# Substitutions in an antibody against L-threonylcarbamoyladenylate synthase

Our target is an archaeal L-threonylcarbamoyladenylate synthase: MNGLPASAKGGAVFVYPTDTIYGLGCNASSEAAVKKIRRLKKRDKKPFSVIAPGKAWITKNCVVSKRAAAFIKNKLPGPYTVILPLKNKRCVAPSVTNGLETLGVRMPKHWFASVVAEAGVPFVTTSVNLSGGKPMTSLKDAERKVIEAADIVVYEGIKRGKPSKKIFFC

We start from this antibody Fv, numbered sequentially along each chain: VH: QVQLVQSGAEVKKPGSSVKVSCKASGYILSMYFTHWVRQAPGQGLEWMGIIDAAWDATYYNQRFKGRVTITADESTSTAYMELSSLRSEDTAVYYCARSSVPIGGSDYWGQGTLVTVSS VL: DIVMTQTPLSLSVTPGQPASISCRSSQSLLLTDGYTYLHWYLQKPGQSPQLLIYKVSNRASGVPDRFSGSGSGTDFTLKISRVEAEDVGVYYCMQSQDQTYTFGQGTKLEIK

Modelled complex:
């Protein structure tokens, strides 16, 4: 745990635990780190979500309706991906959104969210395994090439949660 | 050239379902937002819901109480709206429309699809 | 849901004269990004709706500058400085501040 915020800020590629399943991520402000993840995902064009370093980051960079604000206040941290219109398109590296006008934002109820908060940067969160594959619940079912390419693998045992629920605040 | 082309008119019985298609051309469906709006004869416009195809994420007007399902198929560049448990008051012209941001105005509209619900 | 109330519900205008349509929302349409999410559409006879004005005062592409929008908070106005025959149809305001978008009842514009 010591040194993890500095590594995250510095653009290290992580495999890391969440409140649901394991994720693959990096500093979302680092285009170089994000492109490394894009290459590992074999040019899967699905958008990447980010872990926000705090609720203030969300309201600064996204358009937040009254209903969205209430949800963020009352339900985050939690097992949700909140999809919001972007206000500041430069809040993340271009390869995170690939020109999209919305951003998926998470605040997991997990100690790794504190690593991201201390790093003070948005943090890419995407599945470890390729699209169509099963979620990574243990090292046994993880995509080997992704594990080998990650700079840091944080493992805390089996995670059997479902992927986060997507909530669209249009 | 941006264009939305909808499926043809339908006549349905009460209790059945209808699925209207909206074929998009001239843009990438997942880079934009697709809305569905209906208009009963002689009445105003009623917003039904929206899909963000990039996230496969939807939001529906609660008035329809789960009777509406909006989907998108990027491989065919087509959005769909399905309305179930049809009633006579569902007789309307159904439109698809595009916006560049979810909360922005809809800059392109389909030609409309008349759905008539009668016994 | 946010209720959108348009006045008048119809108006009949001699060509070349100005027209003004009012739209009132049941609550403020200002969002935290500093913008107000009120839009105007025109539905010409037999046609699909078309966007005229977005975010209160911004004309959509191809919309003549005789159309203008103004207002803030809960009160909004669409003005046509000189009505032309092609302007006939039904005008709708629409809010997207709340997640369930709602339209006004419409204002029918006819040529006298």
């Amino acid at each position: 745990m010591n040194g993890l915020p500095a590594s995250a800020k510095g653009g290290a590629v992580f495999v890391y635990p969440t409140d649901t399943i394991y994720g693959l991520g990096c500093n979302a402000s680092s285009e170089a780190a994000v492109k490394k993840i894009r290459r590992l995902k074999k040019r899967d064009k699905k958008p990447f979500s980010v872990i926000a370093p705090g609720k203030a980051w969300i309201t600064k960079n996204c358009v937040v309706s009254k209903r969205a604000a209430a949800f963020i206040k009352n339900k985050l941290p939690g097992p949700y991906t909140v999809i919001l219109p972007l206000k500041n398109k430069r809040c993340v590296a271009p390869s995170v959104t690939n020109g999209l006008e919305t951003l998926g934002v998470r605040m997991p109820k997990h100690w790794f969210a504190s690593v991201v908060a201390e790093a003070g940067v948005p943090f890419v969160t995407t599945s470890v395994n390729l699209s169509g594959g099963k979620p990574m619940t243990s090292l046994k079912d993880a995509e080997r090439k992704v594990i080998e390419a990650a700079d840091i693998v944080v493992y805390e045992g089996i995670k059997r949660g479902k992927p986060s629920k997507k909530i669209f605040f249009c | 050239q941006v264009q939305l082309v909808q499926s043809g008119a339908e006549v349905k019985k009460p209790g059945s379902s209808v699925k209207v298609s909206c074929k998009a051309s001239g843009y990438i469906l997942s880079m934009y937002f697709t809305h569905w709006v209906r208009q009963a004869p002689g009445q105003g416009l009623e917003w039904m819901g929206i899909i963000d195809a990039a996230w496969d994420a939807t939001y529906y007007n609660q008035r329809f109480k789960g009777r509406v399902t909006i989907t998108a198929d990027e491989s065919t560049s087509t959005a769909y709206m399905e309305l179930s448990s049809l009633r006579s008051e569902d007789t309307a012209v159904y439109y698809c429309a595009r916006s560049s941001v979810p909360i922005g105005g809809s800059d392109y509209w389909g030609q409309g699809t008349l759905v008539t619900v009668s016994s | 849901d946010i209720v959108m109330t348009q006045t008048p519900l119809s108006l009949s205008v001699t060509p070349g004269q100005p027209a003004s349509i009012s739209c009132r929302s049941s609550q403020s349409l200002l969002l935290t990004d500093g913008y107000t999410y009120l839009h105007w559409y025109l539905q010409k006879p037999g046609q699909s709706p078309q966007l005229l004005i977005y975010k209160v005062s911004n004309r959509a592409s191809g919309v003549p500058d005789r159309f203008s929008g103004s207002g803030s908070g809960t009160d909004f106005t669409l003005k046509i400085s000189r009505v032309e025959a092609e302007d006939v149809g039904v005008y709708y305001c629409m809010q997207s501040q709340d997640q369930t978008y709602t339209f006004g009842q419409g204002t029918k514009l006819e040529i006298k």

Every structure and binding effect here is computed rather than measured.

## 1. Heavy A57M

Basically, heavy A57M pushes predicted binding sharply downward. The alanine, in CDR-H2, rests against target F168, and with methionine the complex cannot be modelled reliably. Perhaps there is room for only a small side chain. The starting design remains our incumbent, the best so far.

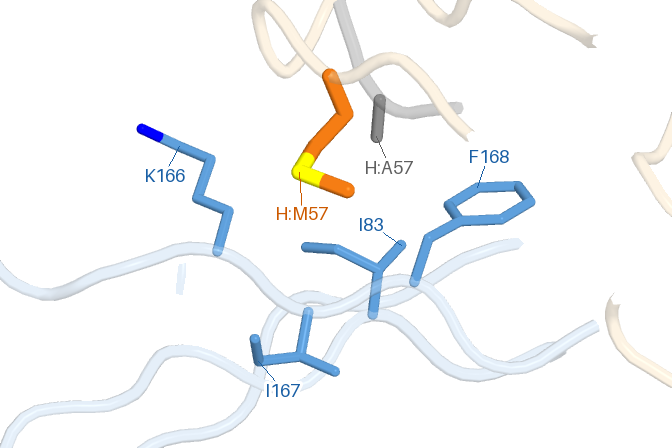
Heavy A57M, with the old side chain gray, the new one orange, and target I83, K166, I167 and F168 blue. Throughout, dashed lines are the polar contacts of just the one model drawn; a bond that most other predictions lack is treated as absent in the text.

## 2. Heavy I50Y and light L31F

If heavy I50Y and light L31F are tested together, they should come out far behind the incumbent. Heavy I50 lies against target C170, and light L31 against target S65. The variant has no trustworthy pose. Either ring might crowd the interface, but we cannot separate their effects, and neither is kept.

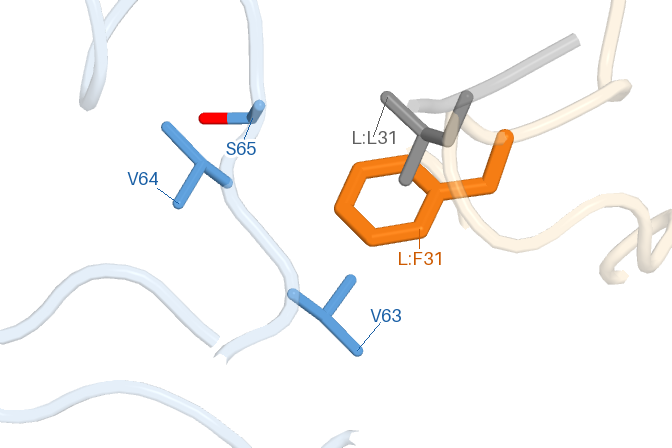
Light L31F with target V63, V64 and S65.

## 3. Heavy W55V

A note on heavy W55V: predicted binding goes down steeply. This CDR-H2 tryptophan nestles among target P47, F48, S49, I83 and G104, hydrogen-bonds to target T102, and makes a backbone hydrogen bond with target K166. The variant cannot be placed with confidence, presumably because valine is too small to replace the indole. Tryptophan stays.

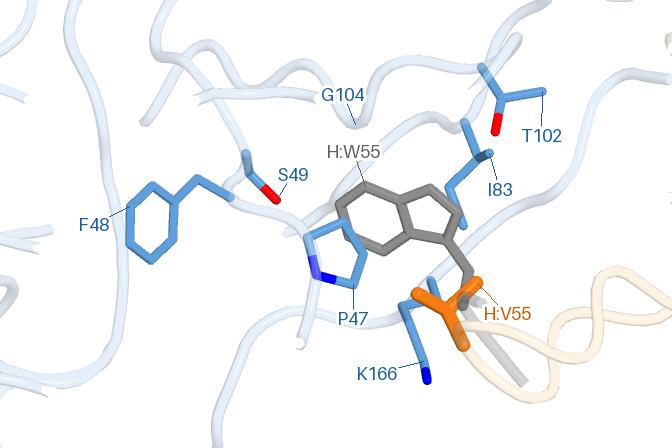
Heavy W55V, laid onto the earlier design's pose, with target residues including P47, I83, T102 and K166.

## 4. Heavy F33W and heavy Y59F

Versus the incumbent, heavy F33W with heavy Y59F is predicted to bind far worse. Heavy F33, in CDR-H1, touches target E101, T102 and F168, while heavy Y59 touches target C170. No dependable pose emerges, so the larger ring, the missing hydroxyl or both could be responsible. We keep neither.

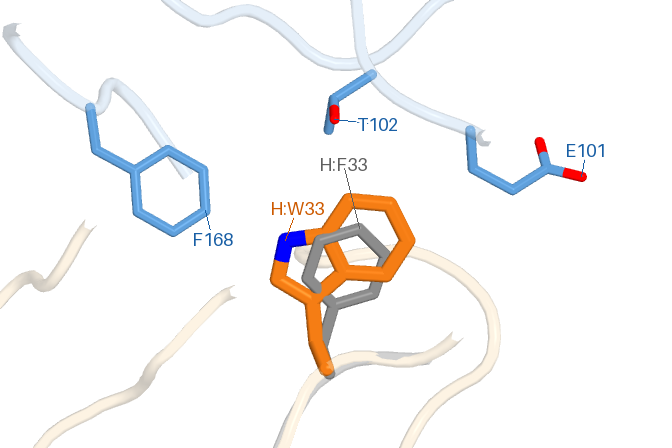
Heavy F33W, laid onto the earlier design's pose, with target E101, T102 and F168.

## 5. Light Y37F

Note that light Y37F is expected to weaken the complex greatly. This CDR-L1 tyrosine only grazes target V63, yet removing its hydroxyl leaves no convincing binding mode. The contacts do not explain why. The incumbent stands.

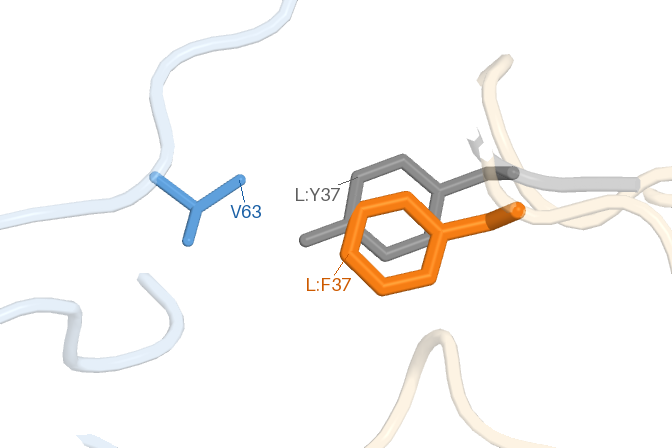
Light Y37F with target V63.

## 6. Light T32N

The modelled interaction between the target and the light T32N variant benefits. Threonine, in CDR-L1, hydrogen-bonds to the backbone of target V64. Asparagine bonds to the backbone of target T59, C62 and V64, leans against target V63 and V64, and adds a backbone hydrogen bond with target K87. An amide both donates and accepts hydrogen bonds, which probably suits this exposed main chain.

Elsewhere, light D98 gains a hydrogen bond to target S65, light Q99 trades one with target F168 for one with target R67, and heavy I103 meets target C170 as heavy Y59 leaves it. This is our new incumbent.

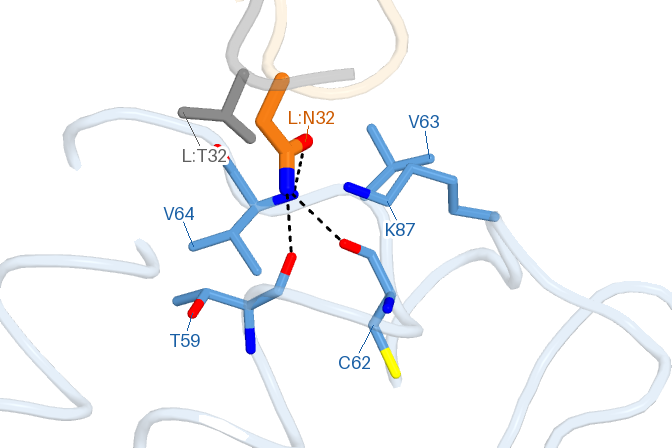
Light T32N with target T59, C62, V63, V64 and K87.

## 7. Heavy F33G

Basically, heavy F33G pushes computed binding upward. The ring sits against target T102 and F168, whereas glycine makes no lasting contact. In CDR-H3, heavy V101 now reaches target P85, and heavy P102 reaches target E101. Meanwhile, heavy I50 leaves target C170, heavy W55 leaves target S49, and heavy D52 loses its hydrogen bond to target T102.

Removing the ring may let these particular neighbours settle differently, although the contacts give no clear reason for a net gain. We carry glycine forward.

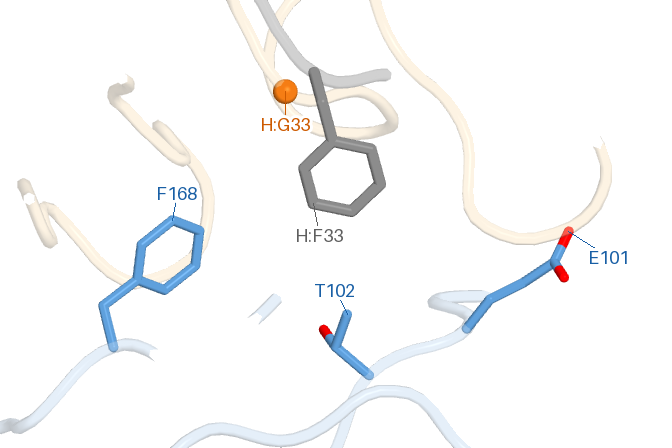
Heavy F33G with target E101, T102 and F168.

## 8. Heavy A54Y

If heavy A54Y is tested, we expect it to come out behind the incumbent. Alanine touches target L100. Tyrosine keeps that contact and adds target P47, and heavy W55 also picks up target L100. So more contact need not help, and the bulky ring may strain CDR-H2. Alanine stays.

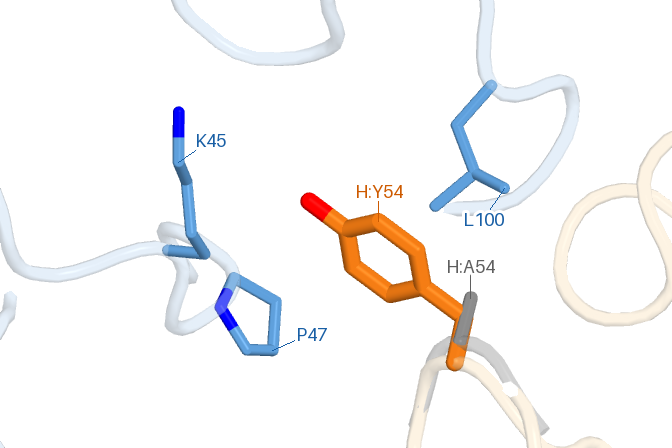
Heavy A54Y with target K45, P47 and L100.

## 9. Light L31I

A note on light L31I: modelled binding goes a long way down. Leucine spans target V63 and S65, but isoleucine holds only the latter. Next door, light N32 loses its contact with target V63 and its bonds to the backbone of target T59 and C62, although light D98 gains target F169. Branching close to the backbone plausibly dislodges the asparagine. We keep leucine.

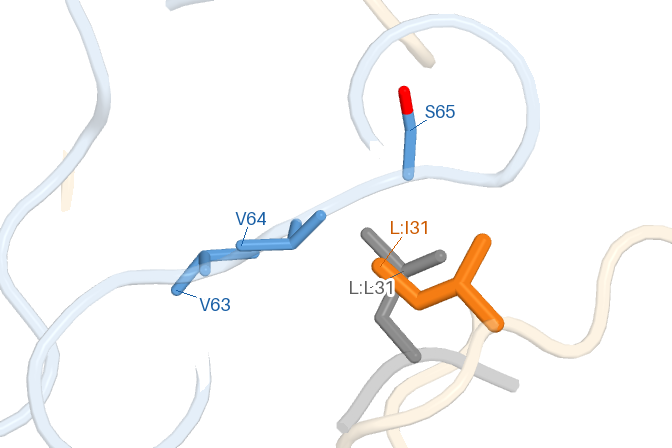
Light L31I with target V63, V64 and S65.

## 10. Heavy D52S and heavy P102S

Versus the incumbent, heavy D52S with heavy P102S is predicted to bind better. Heavy S52 touches target F168 as the aspartate does, while heavy S102 merely brushes target E101, where proline makes firmer contact.

Those contacts do not explain the gain. Shedding a charge beside an aromatic ring could help, as could loosening CDR-H3, but this step isolates neither. Both serines join the incumbent.

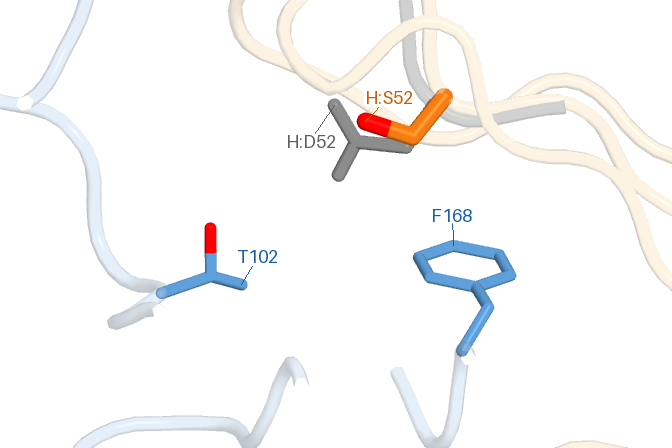
Heavy D52S with target T102 and F168.

## 11. Heavy T58M and light Q99F

Note that heavy T58M with light Q99F is expected to leave the complex about as strong. Heavy position 58 skims target F168 with either side chain. In CDR-L3, glutamine touches target F169 and C170, whereas phenylalanine touches target V63, P85 and C170. That may be an even trade, and neither substitution is kept.

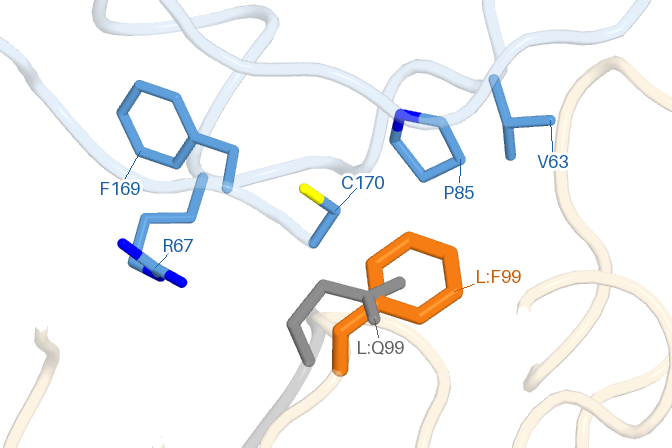
Light Q99F with target V63, R67, P85, F169 and C170.

## 12. Heavy Y59N

The predicted interaction between the target and the heavy Y59N variant is essentially unaffected. Tyrosine lies against target R67, while the shorter asparagine hardly reaches target F168. Light D98 loses a backbone hydrogen bond with target R67, and light Q99 leaves target C170. These contacts seem to matter little, and the incumbent stands.

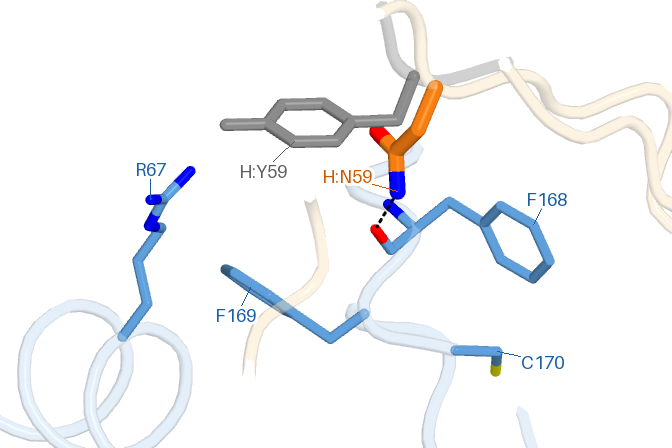
Heavy Y59N with target R67, F168, F169 and C170.

## 13. Heavy Y59W

Basically, heavy Y59W pushes predicted binding nowhere. Tryptophan keeps target R67 and adds target F168 and F169, and light Q99 gains a hydrogen bond to target S65. But the same light-chain contacts disappear as in the previous step, and heavy V101 leaves target P85. Gains and losses may cancel. Tyrosine stays.

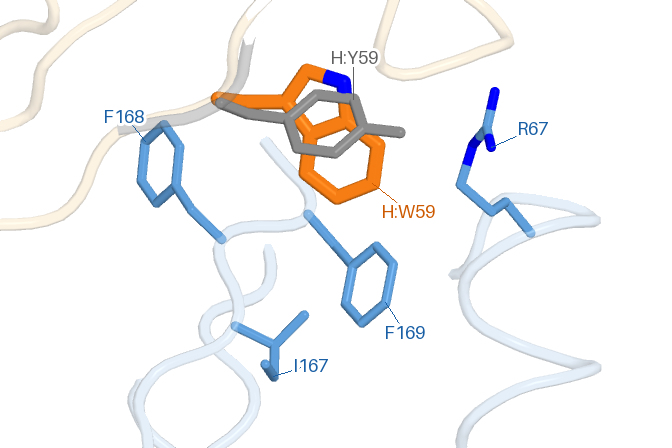
Heavy Y59W with target R67, I167, F168 and F169.

## 14. Light Q27D

If light Q27D is tested, we expect it to come out about level with the incumbent. The CDR-L1 glutamine scarcely meets target K66, while aspartate forms a salt bridge with it. At the rim of an interface, such a bridge may only repay the cost of displacing water. We keep glutamine.

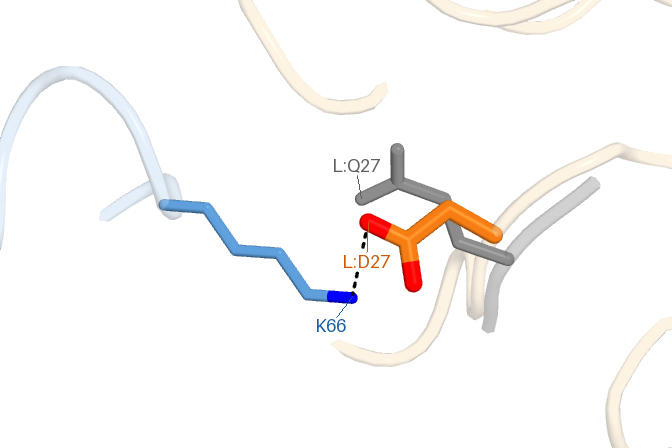
Light Q27D with target K66.

## 15. Heavy G33F

A note on heavy G33F: predicted binding goes up. Where glycine holds nothing steadily, the restored ring presses against target T102, F168 and C170. Heavy S102 gains hydrogen bonds with target E101, including through backbone. Light Q99 moves from target C170 to target R67, which loses its packing with heavy Y59 and its backbone bond with light D98.

Remember that removing this ring helps in step 7. Since then, only heavy positions 52 and 102 have changed, so one or both serines probably let it fit better. We keep phenylalanine.

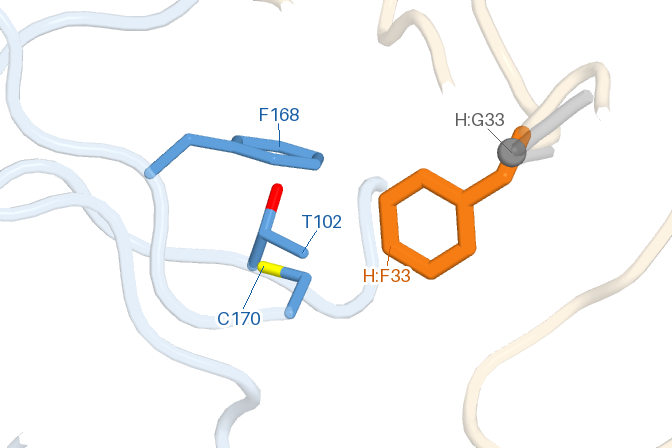
Heavy G33F with target T102, F168 and C170.

## What the predictions favor

The best design overall carries light T32N, heavy D52S and heavy P102S, and is predicted to bind far better than the start, with a confidently modelled interface.

Here is its sequence: VH: QVQLVQSGAEVKKPGSSVKVSCKASGYILSMYFTHWVRQAPGQGLEWMGIISAAWDATYYNQRFKGRVTITADESTSTAYMELSSLRSEDTAVYYCARSSVSIGGSDYWGQGTLVTVSS VL: DIVMTQTPLSLSVTPGQPASISCRSSQSLLLNDGYTYLHWYLQKPGQSPQLLIYKVSNRASGVPDRFSGSGSGTDFTLKISRVEAEDVGVYYCMQSQDQTYTFGQGTKLEIK

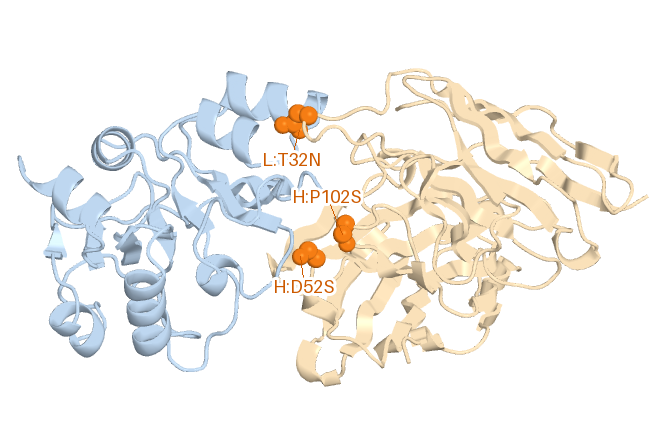
The whole final complex, with the target pale blue, the binder pale orange and the side chains that differ from the start as orange spheres.

So what does this target want? On the heavy chain, the predictions favor tryptophan at 55, against target P47, I83 and T102, with small residues at 54 and 57. They favor serines at 52 and 102, tried only as a pair, and in their company phenylalanine at 33, against target F168. Heavy V101 and S102 supply hydrogen bonds to target E101.

On the light chain, they favor asparagine at 32 for the target backbone around V64, leucine at 31 and tyrosine at 37. Light D98 pairs with target R67, though no step varies it.

Little is gained from asparagine or tryptophan at heavy 59, or from a salt bridge at light 27. The predictions argue against shrinking heavy W55, enlarging heavy A54 or A57, stripping the hydroxyl from light Y37, and disturbing light L31, even with its own isomer.